# Mutating a minibinder against a Streptomyces NTF2 family protein

The target is a nuclear transport factor 2 (NTF2) family protein from Streptomyces, or possibly one domain of it.

Target sequence: MDSTGTEGIQGRPATRGAKEVVLRYFDALVAGDRDAIRDSWAEEGSCWYGGDLPISGTWQGRDQVINGFLATAFAHLDPDREVGARVTNIFGEDEQVSVEWDSWGTGRTGRAYRQKNTAIFTVRNGAIVSMREYADTQHWERALVADRG

The site combines a helical stretch, from Asp63 to His76, with a strand carrying Thr58 and Trp59 and several surrounding loops. It offers both nonpolar patches and charged side chains, including Arg34, Glu43 and Arg108.

Starting binder, 92 residues: SYYGGMFGGVTPEQLDKAKPEVLKRLGALSEKDKKDIKELLPLMKRVVKLIQKYDAAPEPSFELDKEIIALRKEIFGRFPKYTRVFEEVLNQ

Here is the predicted structure of the unmutated complex.
Amino acid sequence: MDSTGTEGIQGRPATRGAKEVVLRYFDALVAGDRDAIRDSWAEEGSCWYGGDLPISGTWQGRDQVINGFLATAFAHLDPDREVGARVTNIFGEDEQVSVEWDSWGTGRTGRAYRQKNTAIFTVRNGAIVSMREYADTQHWERALVADRG
Amino acid sequence: SYYGGMFGGVTPEQLDKAKPEVLKRLGALSEKDKKDIKELLPLMKRVVKLIQKYDAAPEPSFELDKEIIALRKEIFGRFPKYTRVFEEVLNQ
Repeated sequence: MDSTGTEGIQGRPATRGAKEVVLRYFDALVAGDRDAIRDSWAEEGSCWYGGDLPISGTWQGRDQVINGFLATAFAHLDPDREVGARVTNIFGEDEQVSVEWDSWGTGRTGRAYRQKNTAIFTVRNGAIVSMREYADTQHWERALVADRG
Repeated sequence: SYYGGMFGGVTPEQLDKAKPEVLKRLGALSEKDKKDIKELLPLMKRVVKLIQKYDAAPEPSFELDKEIIALRKEIFGRFPKYTRVFEEVLNQ
């Protein structure tokens, strides 16, 4: 995680706070810190994943985000192999934060997963109220979804 | 590990065993609470059974995956009040 190396990238105090919330969220995801992950989201927060994948669409409310979206995404990865993520770019304006990151693991299919991701977060009152995520859905499907036959 | 969410490794029997403590923590139950819990418990038992099948398979199943996803969305969308208490009890 290279977030500490961005101290020279400053914005208005509200924007700087929003970026800190999002960076802390990524740290919590990488650490597998369930309480920190939950605390990052507003109760009414939602997320959306692009495409037509098993995880695609809208997940409304913190419980769906965590126990639906995140739980499903991690369930597609082999728990006995390395899983990780690294933020590669972050910038913001007011309440919105744009993030690019790399993520990796091994699918339960046995296939390598190596993804480049982007998402736009909206942060209010120190918590994520929305996130929209885009990634290479063809790769996601080829790496993580079982062959039908 | 965040893997599998609150239902990872949970059995239908553990849900039944958790129910009395969940009811105790919820306190006085409205008629709606009673109806919701009666509806929720079978859904939770179904999803934990499907997760067991998914985890036991030599290879992930597309069809099980779709059903598990739909159940998670329904359970955590409709019943967050009660699932939060179940999660607390199951983590003891």

The binder lays helix 3 across this site, with further contacts from its N-terminal loop and the end of helix 2. All structures and effects here come from comparing computed models, and none is measured. Each candidate is built on the best design so far and judged against it.

## Candidate 1: S1Y

The bottom line on S1Y is poorer predicted binding. Ser1, at the tip of the binder's N-terminal loop, only grazes target Arg34, and tyrosine finds no lasting partner. The binder repositions: its Tyr2 reaches target Arg108, but Tyr2 and Tyr3 leave target Phe74, and Met6 loses its backbone hydrogen bond to target Asn67. The added ring seems to unsettle the loop.

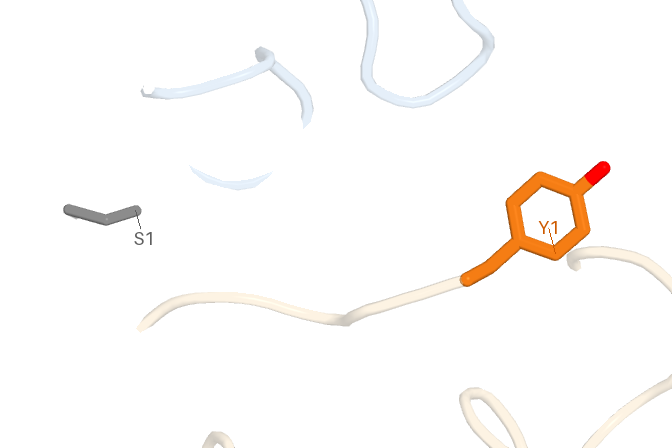
S1Y, with the old binder overlaid on the new pose, the old side chain gray, the new one orange and no target residue (blue in the close-ups) near enough to draw. Here and below, any dashes link polar atoms that lie close in one sampled model; some don't hold up in repeat predictions, and the text doesn't count them.

## Candidate 2: G77F

Checked in silico, G77F looks like a major downgrade. Binder Gly77, in helix 3, just brushes target Gln64. With phenylalanine there, the model cannot place the binder reliably. A plausible reading is that the helix lies too close to the target to admit a ring.

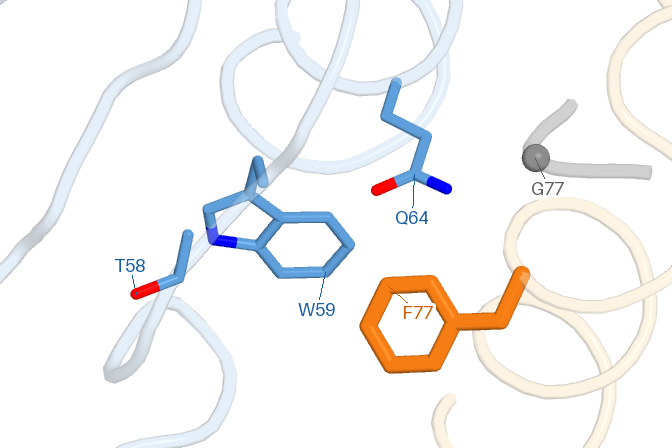
G77F, with target Thr58, Trp59 and Gln64.

## Candidate 3: M6H and K73W

The variant with M6H and K73W is predicted to associate far less readily than the best design so far. The binder's loop residue Met6 makes a backbone hydrogen bond to target Asn67. Its Lys73, in helix 3, lies against target Trp59 and Gln64, hydrogen bonding to the Thr58 backbone and, through its own backbone, to Gln64. No dependable complex emerges. Tryptophan may be a poor substitute for a slender, amine-tipped chain, but the two mutations cannot be separated.

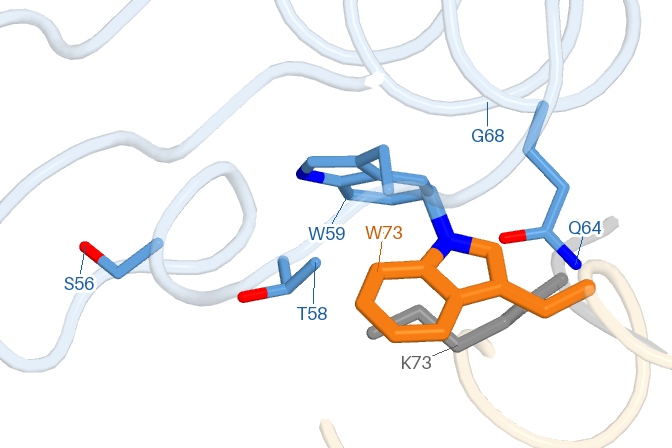
K73W, with target Ser56, Thr58, Trp59, Gln64 and Gly68.

## Candidate 4: D65Y

On a quick computational pass, D65Y seems to hurt binding badly. Binder Asp65, in helix 3, hydrogen bonds to target His76, and with tyrosine the binder's placement becomes uncertain. Replacing a short carboxylate with a large ring probably both breaks that bond and crowds the spot.

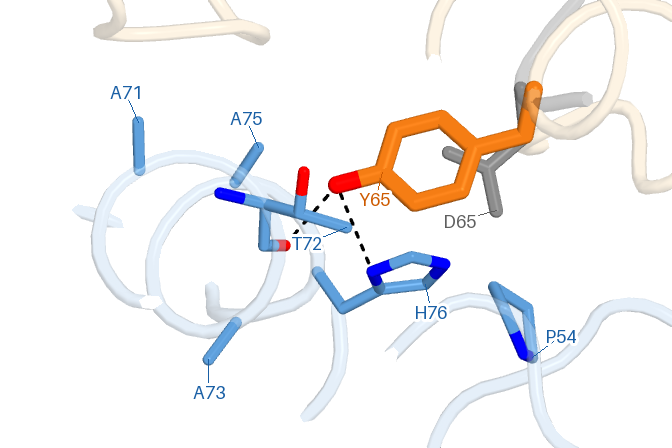
D65Y, with target residues including Pro54, Thr72 and His76.

## Candidate 5: E87Q

In silico, E87Q should lower affinity sharply. Binder Glu87, late in helix 3, forms a salt bridge with target Arg34. Glutamine has nearly the same shape but no charge, and it leaves the model without a convincing complex. The charge itself therefore appears to matter.

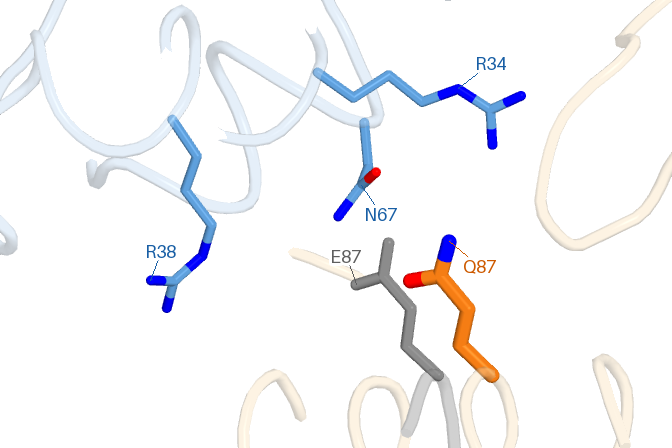
E87Q, with target Arg34, Arg38 and Asn67.

## Candidate 6: Y3L and F62Y

Were the binder to take on Y3L and F62Y, the predicted result would be improved binding. In the N-terminal loop, Tyr3 touches target Phe74 and Pro79, while the smaller leucine keeps only Phe74. In helix 3, Phe62 rests against target Arg148. Tyrosine retains that contact, reaches target Val145 and, now bearing a hydroxyl, hydrogen bonds to Arg148. This comparison cannot divide the credit, and both mutations are carried forward.

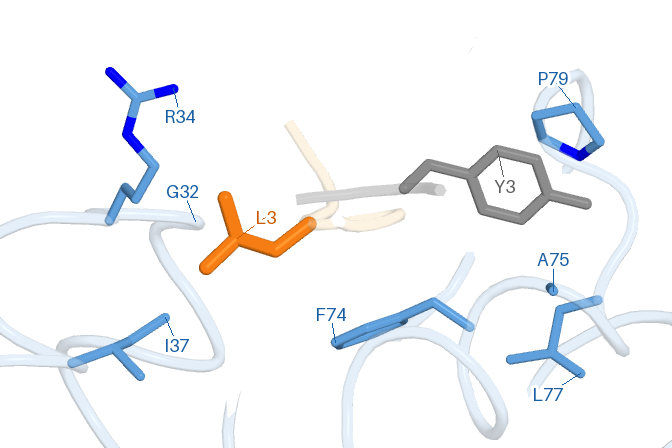
Y3L, with target residues including Arg34, Phe74 and Pro79.

## Candidate 7: D65E and I69N

For D65E with I69N, the bottom line is much poorer predicted binding. Glutamate lengthens the binder side chain that bonds to target His76. Asparagine puts a polar amide where binder Ile69, in helix 3, nestles against target Pro54, Trp59 and Thr72. The model settles on no trustworthy arrangement. Lost hydrophobic packing is a likely cause, though the longer acid could also contribute.

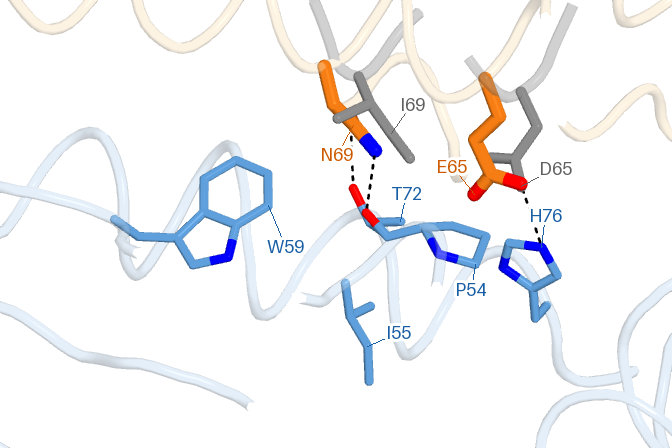
I69N and D65E, with target Pro54, Ile55, Trp59, Thr72 and His76.

## Candidate 8: M6N and D55K

Checked in silico, M6N with D55K looks like a steep downgrade. Binder Met6 touches and hydrogen bonds to target Asn67, whereas asparagine merely skims target Arg34. Binder Asp55, in helix 2, holds target Arg108 by a salt bridge and a backbone hydrogen bond, and lysine keeps neither. Binder Pro60, Arg72 and Arg84 also lose their contacts with target Thr109, Gly68 and Glu43, respectively. Repulsion between lysine and Arg108 is plausible, but neither mutation is tested alone.

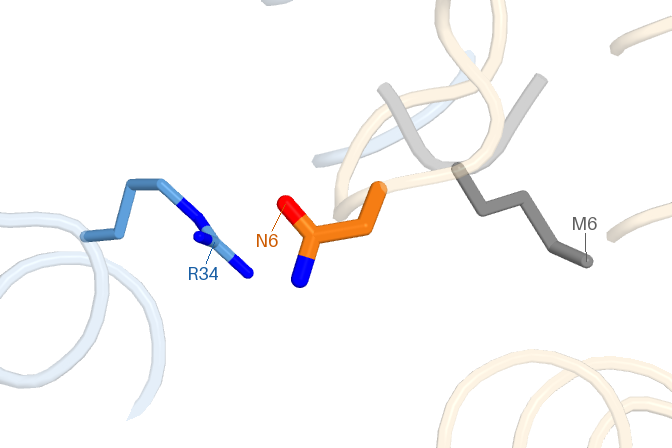
M6N, with target Arg34 and the old binder overlaid on the new pose.

## Candidate 9: L3Y

The L3Y variant is expected to associate much less readily than the best design so far. It restores the binder's original Tyr3 while keeping Tyr62. Where leucine touches target Phe74, tyrosine meets Ala75 instead, and the binder moves. Its Lys66 gains target Pro54, but Tyr2, Met6 and Arg72 lose contacts with target Phe74, Asn67 and Gly68. Leucine thus matters when Tyr62 is present, perhaps because it lets the loop seat better.

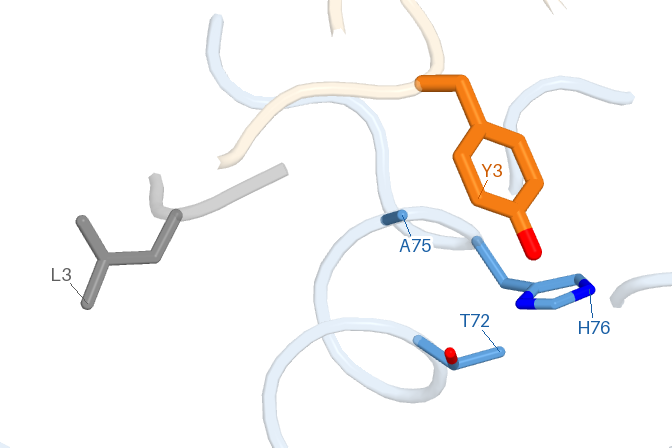
L3Y, with target Thr72, Ala75 and His76 and the old binder overlaid on the new pose.

## Candidate 10: K73I and P80H

A quick pass on K73I with P80H predicts severe harm to binding. Isoleucine lacks the amine that binder Lys73 can offer to the target's Thr58 backbone. Histidine adds bulk further along helix 3, where Pro80 rests on target Asp63. The resulting complex is too uncertain to read, and either mutation could be responsible.

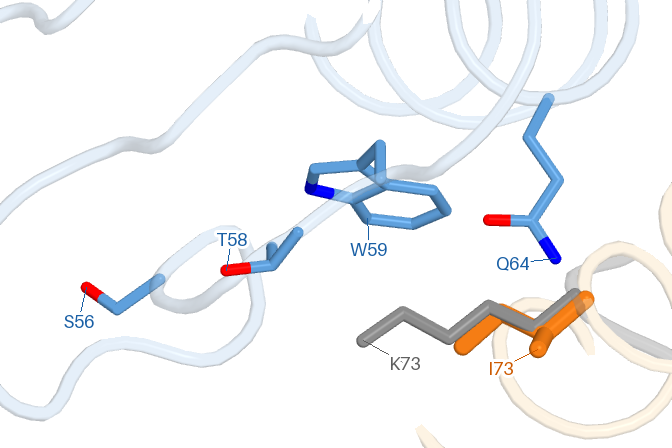
K73I, with the variant overlaid on the earlier design's pose beside target Ser56, Thr58, Trp59 and Gln64.

## Candidate 11: R72F

In silico, R72F should raise affinity substantially. Binder Arg72, in helix 3, covers target Gly68 and hydrogen bonds to the Asn67 backbone. Phenylalanine gives up the bond but stays over Gly68. Glycine has no side chain, so it probably leaves a shallow surface that suits a flat ring.

The binder's N-terminus also adjusts: Ser1 gains backbone-to-backbone hydrogen bonds with target Ala75 and Leu77, and Tyr2 trades target Phe74 for Ala71. The gain comes despite losing binder Met6's bond to Asn67 and binder Asp55's salt bridge with Arg108. R72F is carried forward.

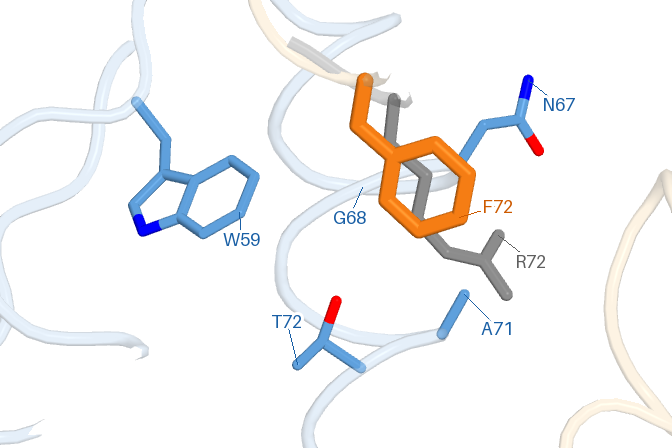
R72F, with target Trp59, Asn67, Gly68, Ala71 and Thr72.

## Candidate 12: D65L

Were the binder to adopt D65L, the model would expect a loss of binding. Its Asp65 now lies against target Pro54 and His76, and leucine preserves that packing but cannot hydrogen bond to the histidine. Binder Tyr54 bonds to His76 instead, and Glu59 and Pro60 pick up target Arg111 and Val145. However, binder Ser1 loses its backbone bonds and Tyr2 leaves target Thr72. The penalty is milder than tyrosine's on the earlier design, suggesting that both size and polarity count.

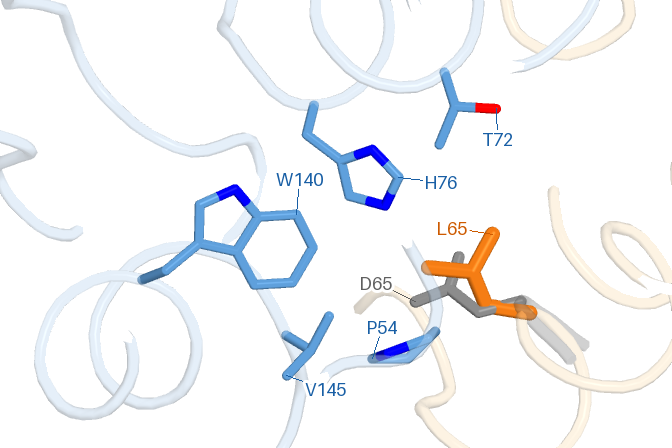
D65L, with target Pro54, Thr72, His76, Trp140 and Val145.

## Candidate 13: K73L

The bottom line on K73L is far poorer predicted binding, with no reliable placement of the binder. This time the Lys73 replacement stands alone. Leucine could in principle lie against target Trp59, but its side chain cannot bond to the Thr58 backbone. Lysine's long reach and polar tip seem to be needed, which also fits the tryptophan and isoleucine candidates.

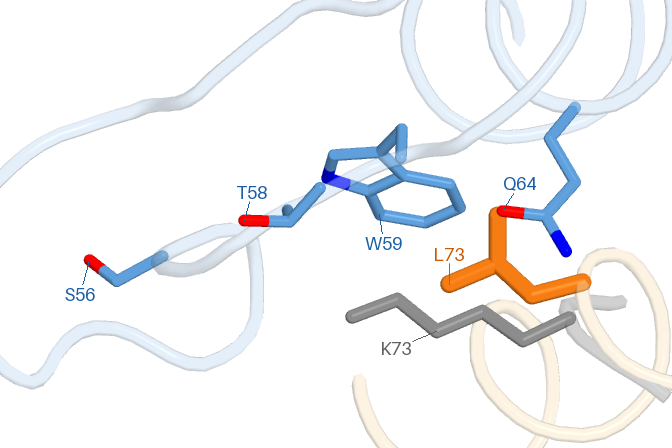
K73L, with the variant overlaid on the earlier design's pose beside target Ser56, Thr58, Trp59 and Gln64.

## Candidate 14: I69W and P80H

Checked in silico, I69W with P80H looks like a large step down. Binder Ile69 fits among target Pro54, Ile55, Trp59 and Thr72, and binder Pro80 touches target Asp63. The variant yields no credible complex. Tryptophan may overfill the nonpolar patch, but P80H also appears in an earlier unfavorable pair and could account for the result itself.

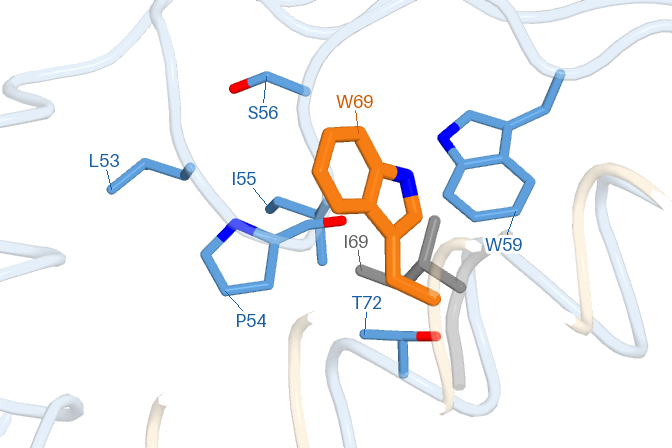
I69W, with target residues including Pro54, Ile55, Trp59 and Thr72.

## Candidate 15: E59M

The E59M variant is predicted to associate less readily than the best design so far. Binder Glu59, in the loop before helix 3, touches target Ala146. Methionine keeps that contact and adds target Thr109, while binder Pro80 slips off target Asp63. These small changes do not clearly explain the decline.

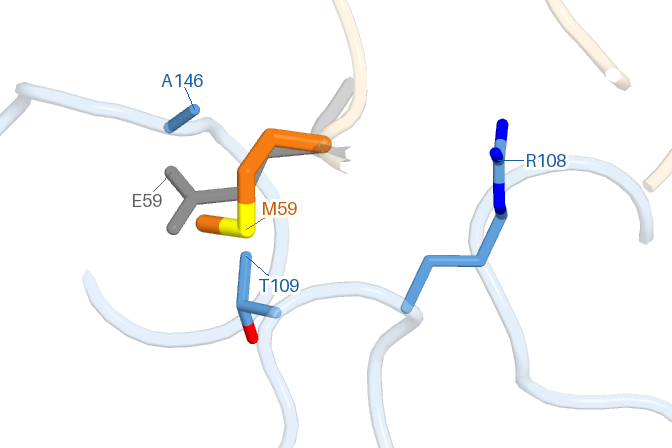
E59M, with target Arg108, Thr109 and Ala146.

## Candidate 16: Y54N

On a quick pass through the model, Y54N seems to hurt binding considerably. Binder Tyr54, in helix 2, lies against target Ala75 and Arg108. Asparagine retains only the backbone hydrogen bond to Arg108. Binder Asp55 and Ser1 lose backbone bonds to target Arg108 and Leu77, and binder Glu87 ends up near the like-charged target Asp63. The ring probably braces this edge of the interface.

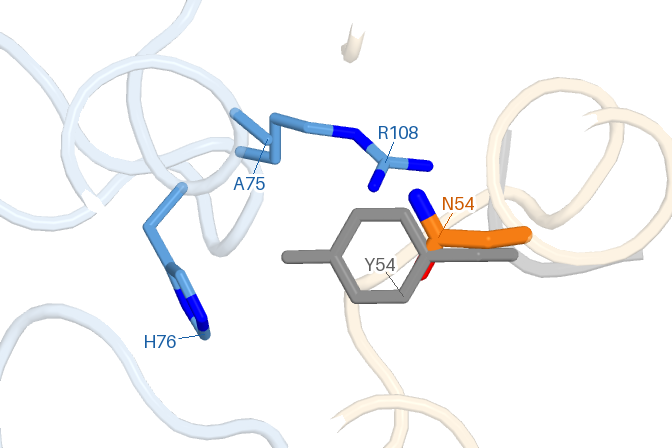
Y54N, with target Ala75, His76 and Arg108.

## Candidate 17: M6F

In silico, M6F should leave affinity about unchanged. Phenylalanine rests against target Asn67 as binder Met6 does, and binder Glu87 loses a hydrogen bond to Asn67 at no evident cost. This loop position appears to accept either large nonpolar side chain. Methionine stays.

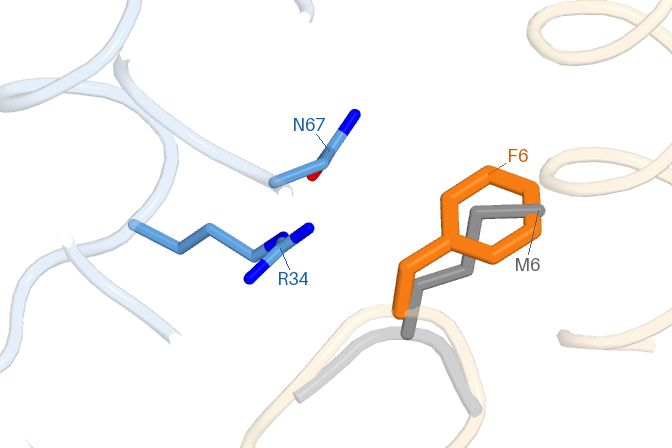
M6F, with target Arg34 and Asn67.

## The resulting design

The best design overall is candidate 11, carrying Y3L, F62Y and R72F. It is predicted to bind far better than the starting design, and its interface is modelled with confidence.

Final sequence: SYLGGMFGGVTPEQLDKAKPEVLKRLGALSEKDKKDIKELLPLMKRVVKLIQKYDAAPEPSYELDKEIIALFKEIFGRFPKYTRVFEEVLNQ

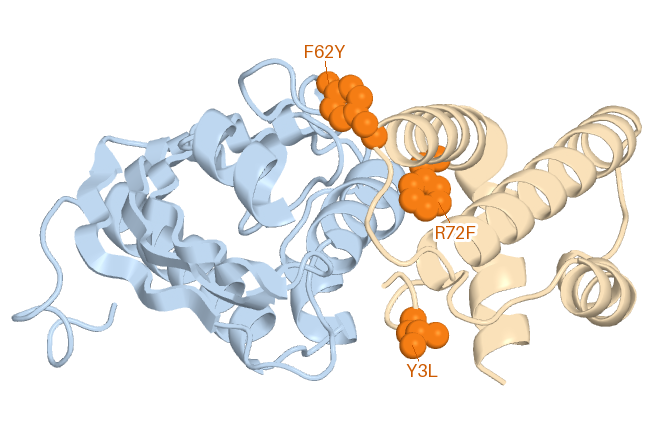
The whole final complex, with the target pale blue, the binder pale orange and the side chains that differ from the start as orange spheres.

## What this target wants from a binder

The predictions favor an interface carried by helix 3, with an aromatic ring at binder position 72 over target Gly68 and a lysine at 73 reaching past target Trp59 to the Thr58 backbone. They also favor aspartate at 65 for target His76, a negative charge at 87 for target Arg34, and glycine at 77. Binder Ile69 covers the nonpolar patch around target Pro54 and Trp59, though it is only ever replaced alongside another mutation. Binder Phe76 and Arg84 go untested, but the first lies against target Asp63, Gln64 and Asn67, and the second forms salt bridges with Glu43 and Asp63.

At the edges, the models prefer binder Tyr54 against target Ala75 and Arg108, serine at position 1, glutamate at 59, and Leu3 together with Tyr62. Position 6 takes methionine or phenylalanine.

The predictions argue against bulky rings at binder positions 1, 65 and 77, against shrinking Tyr54, and against removing the polar or charged ends of Asp65, Lys73 and Glu87. Added hydrophobic surface is favored where a ring can lie flat on the target, but not at the expense of these polar contacts.